# Nanobody substitutions against a MoaD family protein

The target is a MoaD family protein from Caldisericota, possibly a single domain of it.

Target sequence: MAHVKIKMYATIREKFKEGEVEIDAETVIDAIKKMVEKYPILRDEVLNENGSLKNDYIYLLNGRNVEFLEKGNTPLKDGDKISIFPPVAGG

Starting nanobody, numbered sequentially like the target: QVQLQESGGGLVQAGGSLRLSCAASGSSYRIYIMGWYRQAPGKQRELLASIDYYGDTDYADSVKDRFTISRDNAKNTVYLQINSLKPEDTAVYYCNSFAIRSKYDEGHYWGQGTQVTVSS

Here is the predicted structure of the unmutated complex.
Amino acid sequence: MAHVKIKMYATIREKFKEGEVEIDAETVIDAIKKMVEKYPILRDEVLNENGSLKNDYIYLLNGRNVEFLEKGNTPLKDGDKISIFPPVAGG
Amino acid sequence: QVQLQESGGGLVQAGGSLRLSCAASGSSYRIYIMGWYRQAPGKQRELLASIDYYGDTDYADSVKDRFTISRDNAKNTVYLQINSLKPEDTAVYYCNSFAIRSKYDEGHYWGQGTQVTVSS
């Protein structure tokens, strides 16, 4: 178990004003699932219905996109920061 | 691409202060996170402070009582106020941003760095 921080951006923050949660977890997907268990309003904002990461979202671990790591199975360490970005309207 | 330009470095006496600035430019990119890093000779580059588009800040424990990060979204500029400077703070200070144009075009961008030298 690692103590980590999850930060959420854009439209997620419209539904969850705190925008940030601290969670004890083993992997990126484990952390997000535990956060959703604690705050069910977030489920459809951060995960697919089947509990997987959303393909059109960006999930960072310490600034590095998890697509270049082990995706949801990427292991966590104490002090890690997960950042979640939904799709962005053109710039 | 996103281009970053740091300024405000220089030579300062121990106990003094500096204000670093970093202006970001890049059409079509949303700049979500900006931050300051430093690298002393022979050491790894370390994160000092970051600030997101909403103004939420995060600081390294080593500097949180002496450094203050702020951001002007209209100018896409981030500032780092560095107070009570010590010789150990001597380093090249780098600006970083995390910017997104699309799901398939996102990344970190770095400035060239600005030297801060603290004399005793």
């Amino acid at each position: 178990m690692a103590h980590v921080k999850i930060k959420m951006y854009a439209t997620i923050r419209e539904k969850f004003k705190e925008g940030e949660v601290e969670i004890d977890a083993e992997t990126v997907i484990d952390a997000i699932k535990k956060m959703v268990e604690k705050y069910p309003i977030l489920r459809d904002e951060v995960l697919n219905e089947n509990g997987s990461l959303k393909n059109d979202y960006i999930y960072l671990l310490n600034g590095r996109n998890v697509e270049f790591l082990e995706k949801g199975n990427t292991p966590l360490k104490d002090g890690d920061k997960i950042s979640i970005f939904p799709p962005v309207a053109g710039g | 691409q996103v281009q970053l330009q740091e300024s405000g470095g220089g030579l300062v006496q121990a106990g003094g202060s500096l204000r670093l600035s970093c202006a970001a430019s890049g059409s079509s990119y949303r700049i979500y996170i900006m931050g300051w890093y430093r690298q002393a000779p022979g050491k790894q580059r370390e994160l000092l402070a970051s600030i997101d588009y909403y103004g939420d800040t995060d600081y390294a424990d080593s500097v949180k009582d002496r450094f203050t990060i702020s951001r002007d979204n209209a100018k896409n500029t981030v500032y780092l106020q560095i107070n009570s400077l010590k010789p150990e703070d001597t380093a090249v200070y780098y600006c970083n941003s995390f910017a997104i144009r699309s799901k398939y075009d996102e990344g970190h961008y770095w400035g060239q760095g600005t030297q801060v030298t603290v004399s005793s």

Nothing here rests on measurement; all structures and outcomes are computed predictions.

## Tyrosine 32 to phenylalanine

Flag on tyrosine 32 to phenylalanine: predicted affinity is about the same as for the starting design. This CDR1 ring packs against target Tyr9 and Phe85, and without its hydroxyl it also reaches target Val88. Elsewhere, binder Lys103 stops packing against target Asn55. The hydroxyl seems dispensable here. The starting design remains the template, meaning the best design so far, on which each variant is built.

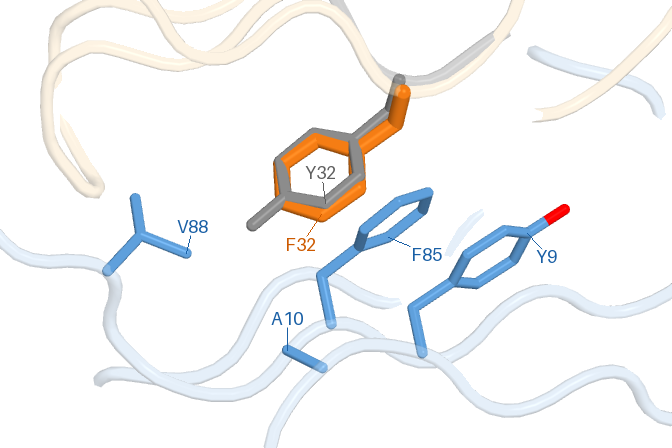
Tyrosine 32 to phenylalanine, with the old side chain in gray, the new in orange, and target Tyr9, Ala10, Phe85 and Val88 in blue. Only one of the repeated predictions is pictured each time, with dashes for its possible hydrogen bonds; only those that persist from model to model count as bonds in the text.

## Arginine 30 to glutamate

Changing arginine 30 to glutamate makes predicted binding no different to speak of. Both side chains only graze target Val88 from CDR1. With no charged partner in contact, reversing the charge apparently matters little. The template keeps Arg30.

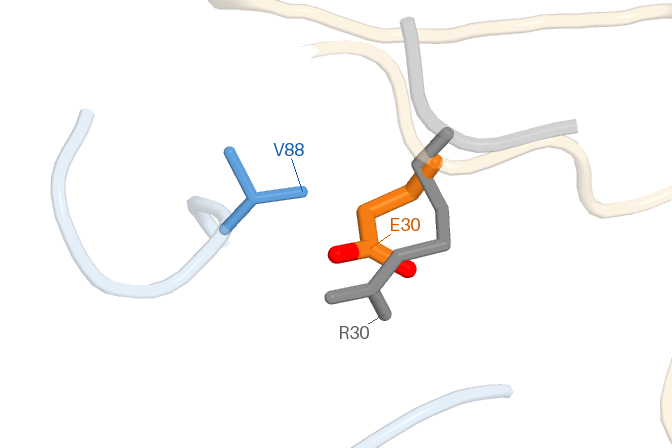
Arginine 30 to glutamate, with target Val88.

## Tyrosine 53 to isoleucine

Predicted binding by the tyrosine 53 to isoleucine variant surpasses that of the template. The CDR2 tyrosine has no persistent contact with the target, while isoleucine just brushes target Tyr9. So light a touch hardly explains the gain, though a β-branched residue might help shape the loop. Ile53 joins the template.

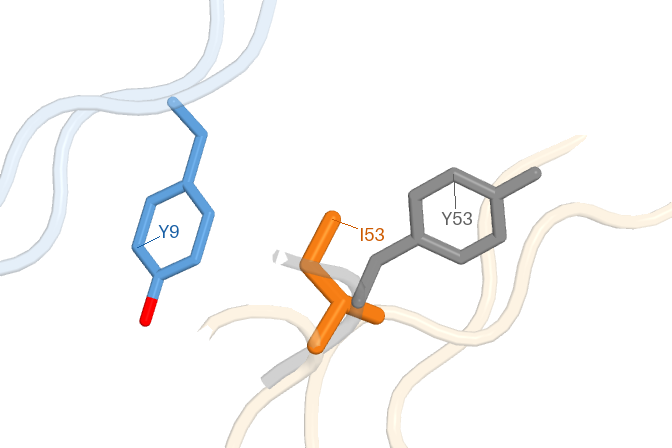
Tyrosine 53 to isoleucine, with target Tyr9.

## Aspartate 52 to serine

Flag on aspartate 52 to serine: a large predicted affinity loss. In the template, this CDR2 aspartate forms a salt bridge with target Lys7, and both hydrogen-bonds to and packs against target Tyr9. The variant cannot be placed reliably on the target, so its contacts are unknown. Serine is shorter and uncharged, and presumably cannot replace the carboxylate. Asp52 stays.

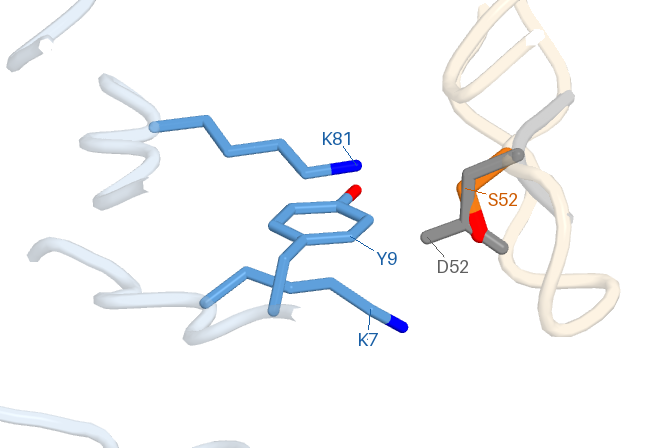
Aspartate 52 to serine, laid onto the earlier design's pose, with target Lys7, Tyr9 and Lys81.

## Tyrosine 32 to phenylalanine and glutamate 106 to tyrosine

Together, tyrosine 32 to phenylalanine and glutamate 106 to tyrosine make predicted binding stronger. In this template Tyr32 packs only against target Phe85, whereas Phe32 also meets target Tyr9 and Val88. In CDR3, Tyr106 keeps the glutamate's packing against target Ile58 and its hydrogen bond to target Asn65.

An aromatic ring may suit that isoleucine better than a charged side chain does. However, Tyr106 is never tested alone, and the earlier neutral result for Phe32 predates Ile53, so the credit belongs to the pair. Both enter the template.

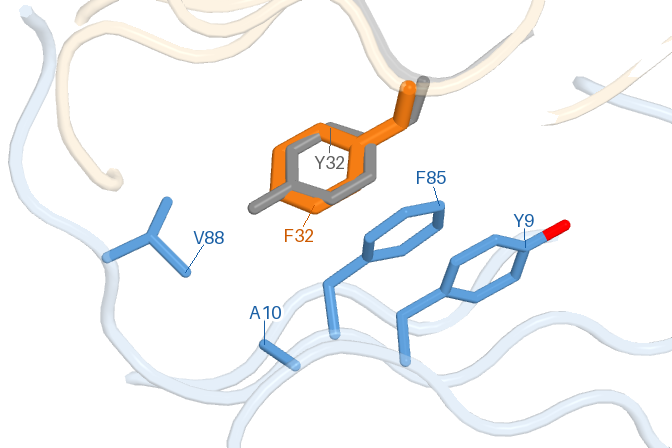
Tyrosine 32 to phenylalanine, with target Tyr9, Ala10, Phe85 and Val88.

## Tyrosine 54 to serine and tyrosine 106 to asparagine

Predicted binding by the variant combining tyrosine 54 to serine with tyrosine 106 to asparagine trails the template's by a wide margin. Tyr54 in CDR2 packs against target Tyr9 and Arg13 and hydrogen-bonds to the backbone of target Ala10; serine manages only a faint contact with Arg13. Asn106 still meets target Ile58 but loses the hydrogen bond to target Asn65.

Binder Ile33 gains packing against target Phe85, evidently too little to compensate. Either shortened side chain could be responsible, and both tyrosines stay.

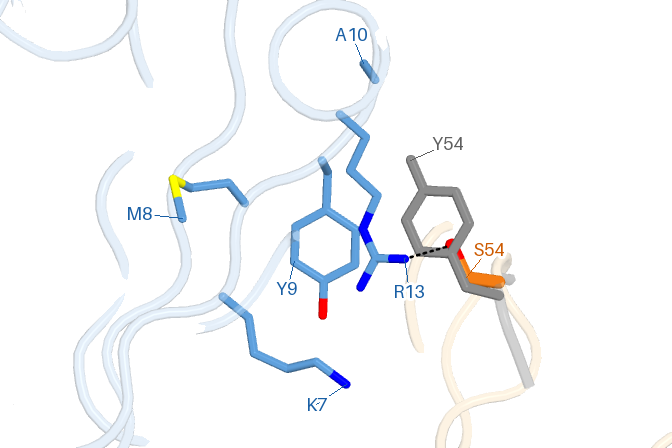
Tyrosine 54 to serine, with target Lys7, Met8, Tyr9, Ala10 and Arg13.

## Serine 28 to isoleucine and phenylalanine 32 to tyrosine

Flag on serine 28 to isoleucine with phenylalanine 32 to tyrosine: a steep drop in predicted affinity. Ser28 in CDR1 skims target Gly90 and Gly91, while isoleucine makes no lasting contact. Tyr32 keeps target Tyr9 and Phe85 but loses Val88, and binder Asp52 loses its hydrogen bond to Tyr9.

Since the two rings performed alike in the first variant, the loss may come from Ile28 or from the changed context around position 32. Neither substitution is kept.

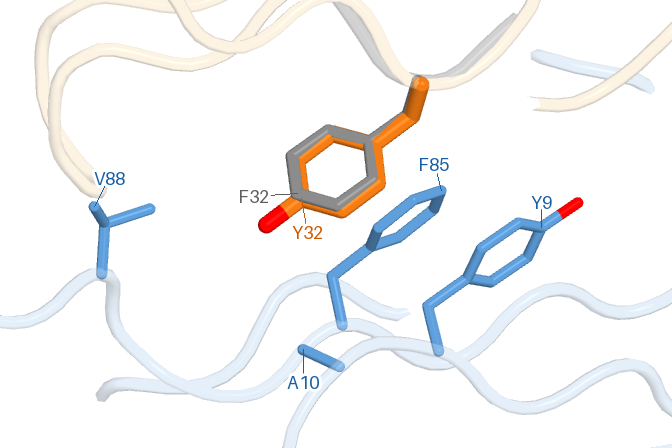
Phenylalanine 32 to tyrosine, with target Tyr9, Ala10, Phe85 and Val88.

## Aspartate 58 to glutamate

Changing aspartate 58 to glutamate makes predicted binding weaker. Both acids form a salt bridge from CDR2 to target Lys81, so the contacts do not explain the difference. The extra methylene might add flexibility or give poorer geometry. The template keeps Asp58.

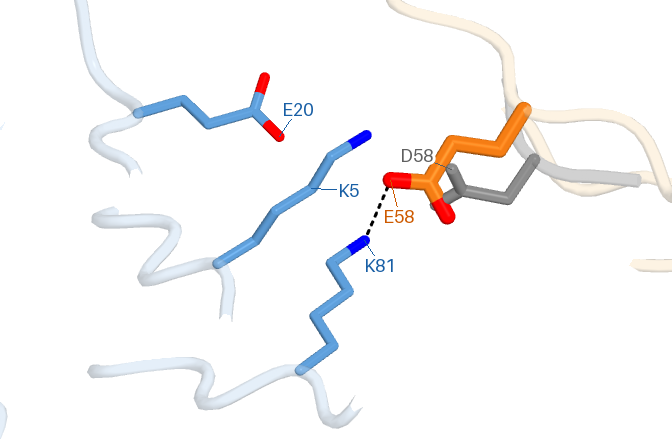
Aspartate 58 to glutamate, with target Lys5, Glu20 and Lys81.

## Histidine 108 to tryptophan

Modelled binding by the histidine 108 to tryptophan variant exceeds that of the template. Both CDR3 residues pack against target Gly63 and hydrogen-bond to its backbone. Glycine leaves the main chain exposed, and the broader indole may cover it better while still offering a ring NH. Although binder Ile33 stops packing against target Tyr9, Trp108 is carried forward.

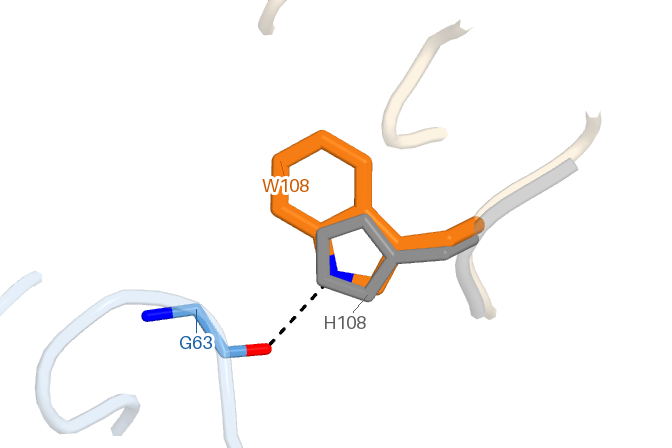
Histidine 108 to tryptophan, with target Gly63.

## Aspartate 58 to tryptophan

Flag on aspartate 58 to tryptophan: a predicted affinity loss. The salt bridge to target Lys81 disappears, and the indole finds no stable contact in its place. Binder Asp56 also loses its salt bridge to target Arg13. Taken with the glutamate result, this suggests that the site prefers a short acid. Asp58 stays.

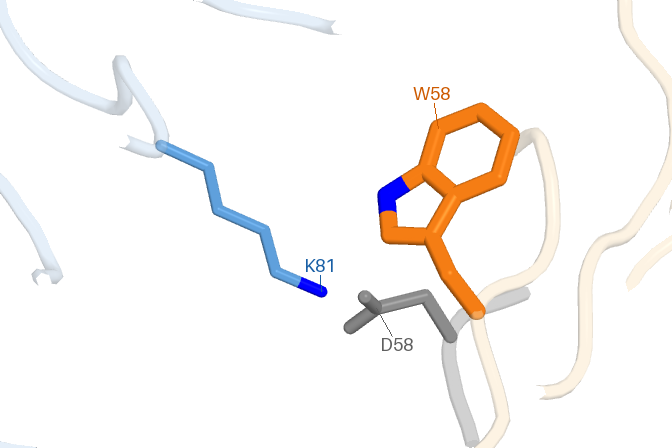
Aspartate 58 to tryptophan, with target Lys81.

## Tyrosine 54 to asparagine

Changing tyrosine 54 to asparagine weakens predicted binding. Asparagine still packs against target Arg13, but gives up the packing on target Tyr9 and the hydrogen bond to the target Ala10 backbone. This single substitution shows that Tyr54 matters in its own right, probably because it combines a flat ring with a far-reaching hydroxyl. It remains in the template.

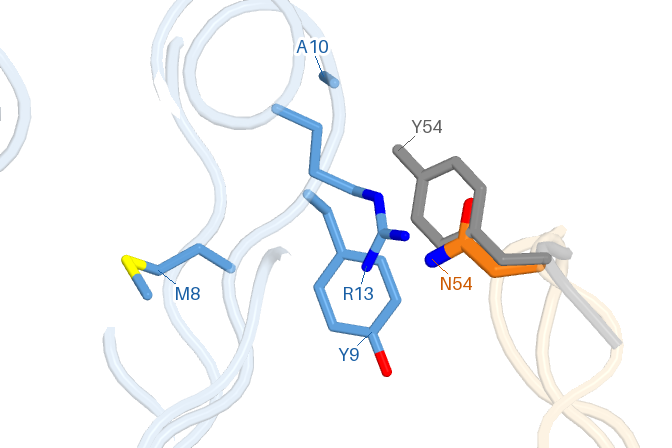
Tyrosine 54 to asparagine, with target Met8, Tyr9, Ala10 and Arg13.

## Isoleucine 100 to valine

Predicted binding by the isoleucine 100 to valine variant falls behind that of the template. Ile100 in CDR3 sits against a hydrophobic patch of target Ile58, Phe85 and Val88. Valine, one carbon smaller, keeps Ile58 and Val88 but loses Phe85, likely leaving the patch underfilled. Ile100 stays.

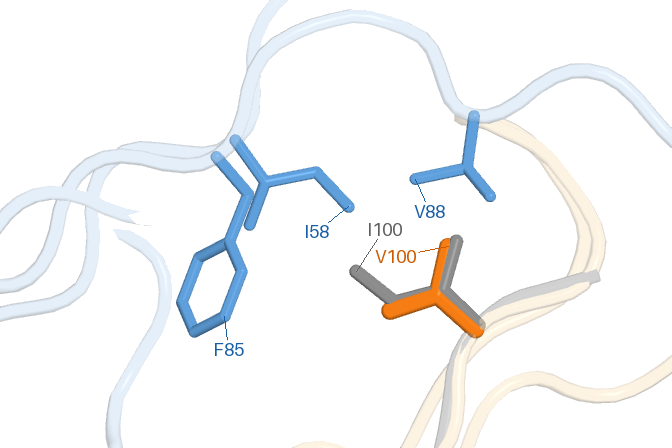
Isoleucine 100 to valine, with target Ile58, Phe85 and Val88.

## Serine 28 to arginine

Flag on serine 28 to arginine: little or no change in predicted affinity. The serine's glancing contact with target Gly90 and Gly91 goes, and arginine forms no consistent replacement. That contact therefore seems to be worth little, and losing it is unlikely to explain the earlier drop in the Ile28 variant. The template keeps Ser28.

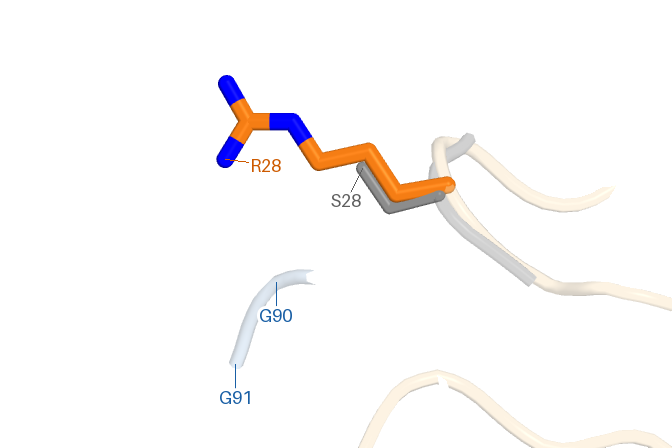
Serine 28 to arginine, with target Gly90 and Gly91.

## Tyrosine 54 to valine and serine 102 to arginine

Tyrosine 54 to valine plus serine 102 to arginine makes predicted binding much weaker. Like asparagine, Val54 retains target Arg13 but loses Tyr9 and the Ala10 backbone bond. In CDR3, Arg102 gives up the serine's light touch on target Val88 and gains nothing. Binder Asp52 also loses its hydrogen bond to target Tyr9.

The result fits the other Tyr54 replacements, but Arg102 may share the blame. The template is unchanged.

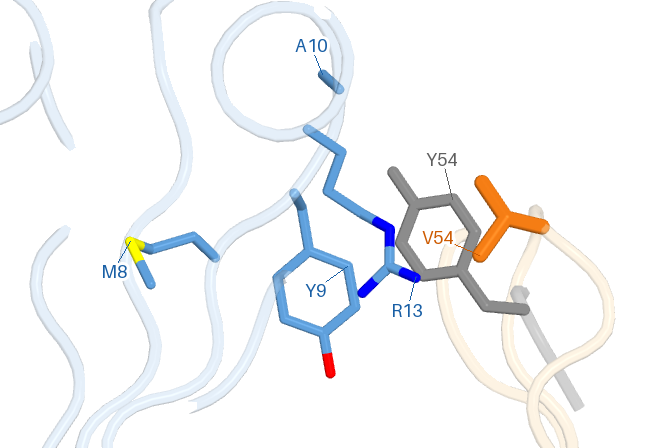
Tyrosine 54 to valine, with target Met8, Tyr9, Ala10 and Arg13.

## Isoleucine 100 to leucine

Computed binding by the isoleucine 100 to leucine variant lags far behind that of the template. Leucine keeps target Ile58 and Val88 but, like valine, misses Phe85. Binder Ile33 regains packing on target Tyr9 without rescuing the variant.

Leucine matches isoleucine in size, so shape is the likely issue. The contacts do not show why it fares worse than valine, though it alone lacks the β-branch. Ile100 is retained.

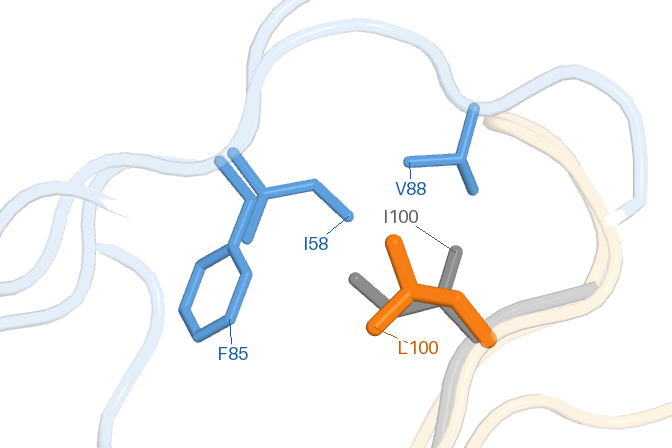
Isoleucine 100 to leucine, with target Ile58, Phe85 and Val88.

## Phenylalanine 32 to leucine and aspartate 56 to leucine

Flag on phenylalanine 32 to leucine with aspartate 56 to leucine: a major predicted affinity loss. The variant has no trustworthy pose. It removes both the ring that packs against target Tyr9, Phe85 and Val88 and the CDR2 acid that forms salt bridges with target Lys7 and Arg13.

Binder Asp56 does sit near the like-charged target Glu20, but any relief from that repulsion seems outweighed. The two effects cannot be separated, and neither leucine is kept.

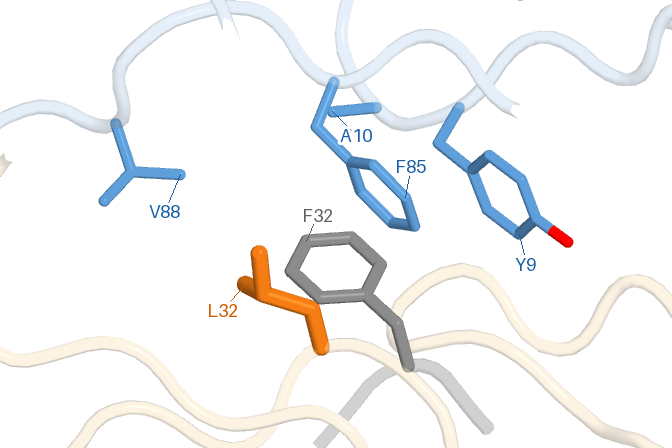
Phenylalanine 32 to leucine, with target Tyr9, Ala10, Phe85 and Val88.

## Isoleucine 33 to alanine

Changing isoleucine 33 to alanine makes predicted binding far weaker. This CDR1 isoleucine only brushes target Tyr9 and Phe85, and alanine loses even that. Binder Asp52 also loses its hydrogen bond to Tyr9. A large effect from such light contacts suggests that Ile33 supports neighboring interface residues. It stays in the template.

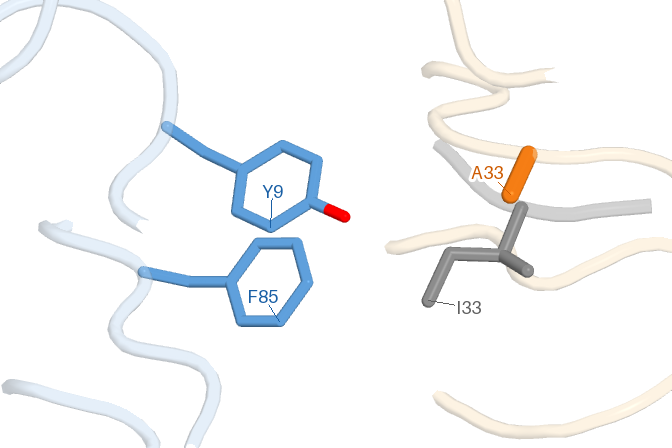
Isoleucine 33 to alanine, with target Tyr9 and Phe85.

## Isoleucine 33 to phenylalanine and tyrosine 54 to tryptophan

Predicted binding by the variant pairing isoleucine 33 to phenylalanine with tyrosine 54 to tryptophan falls well short of the template's. No dependable pose emerges. Both original residues border target Tyr9, so enlarging them may crowd it, and tryptophan may not reproduce the bond from Tyr54 to the target Ala10 backbone. Neither effect is isolated, and neither substitution is kept.

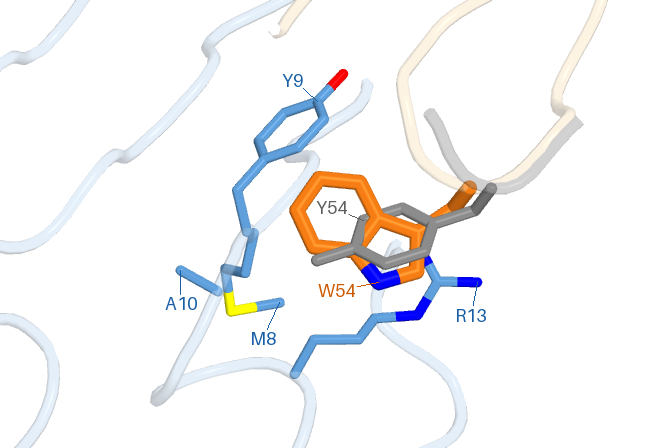
Tyrosine 54 to tryptophan, laid onto the earlier design's pose, with target Met8, Tyr9, Ala10 and Arg13.

## The resulting design and the target's preferences

The best design carries tyrosine 32 to phenylalanine, tyrosine 53 to isoleucine, glutamate 106 to tyrosine and histidine 108 to tryptophan. Its interface is modelled with confidence, and its predicted binding is far stronger than the starting design's.

Final sequence: QVQLQESGGGLVQAGGSLRLSCAASGSSYRIFIMGWYRQAPGKQRELLASIDIYGDTDYADSVKDRFTISRDNAKNTVYLQINSLKPEDTAVYYCNSFAIRSKYDYGWYWGQGTQVTVSS

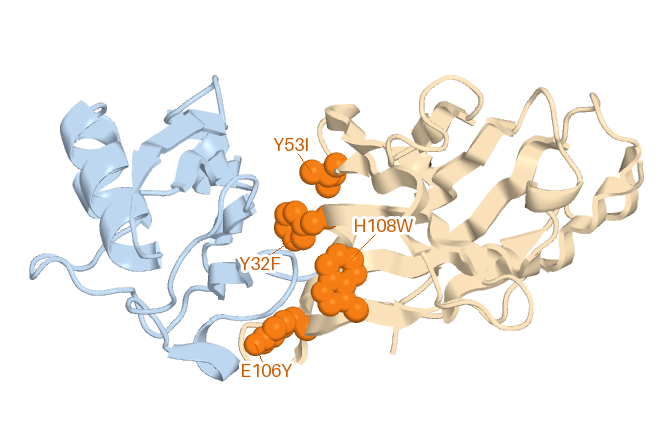
The final complex, with the target in pale blue, the binder in pale orange, and side chains that differ from the start as orange spheres.

Facing target Lys7, Arg13 and Lys81, the predictions favor aspartates at binder positions 52, 56 and 58, although Asp56 is only changed as part of a pair. Around target Tyr9 they favor Tyr54, with its ring and backbone hydrogen bond, along with isoleucines at 33 and 53.

The target's hydrophobic surface of Ile58, Leu60, Phe85 and Val88 appears to want closely fitted nonpolar side chains: binder Phe32, Ile100 and the untested Phe98. Near target Gly63 and Asn65, the predictions favor aromatics that can also hydrogen-bond, namely binder Trp108 and Tyr106.

Binder positions 28 and 30 accept some substitutions but show no gain. The predictions argue against removing the CDR2 acids, lengthening Asp58, shrinking Ile33 or Tyr54, enlarging those two together, or trading Ile100 for even a close relative.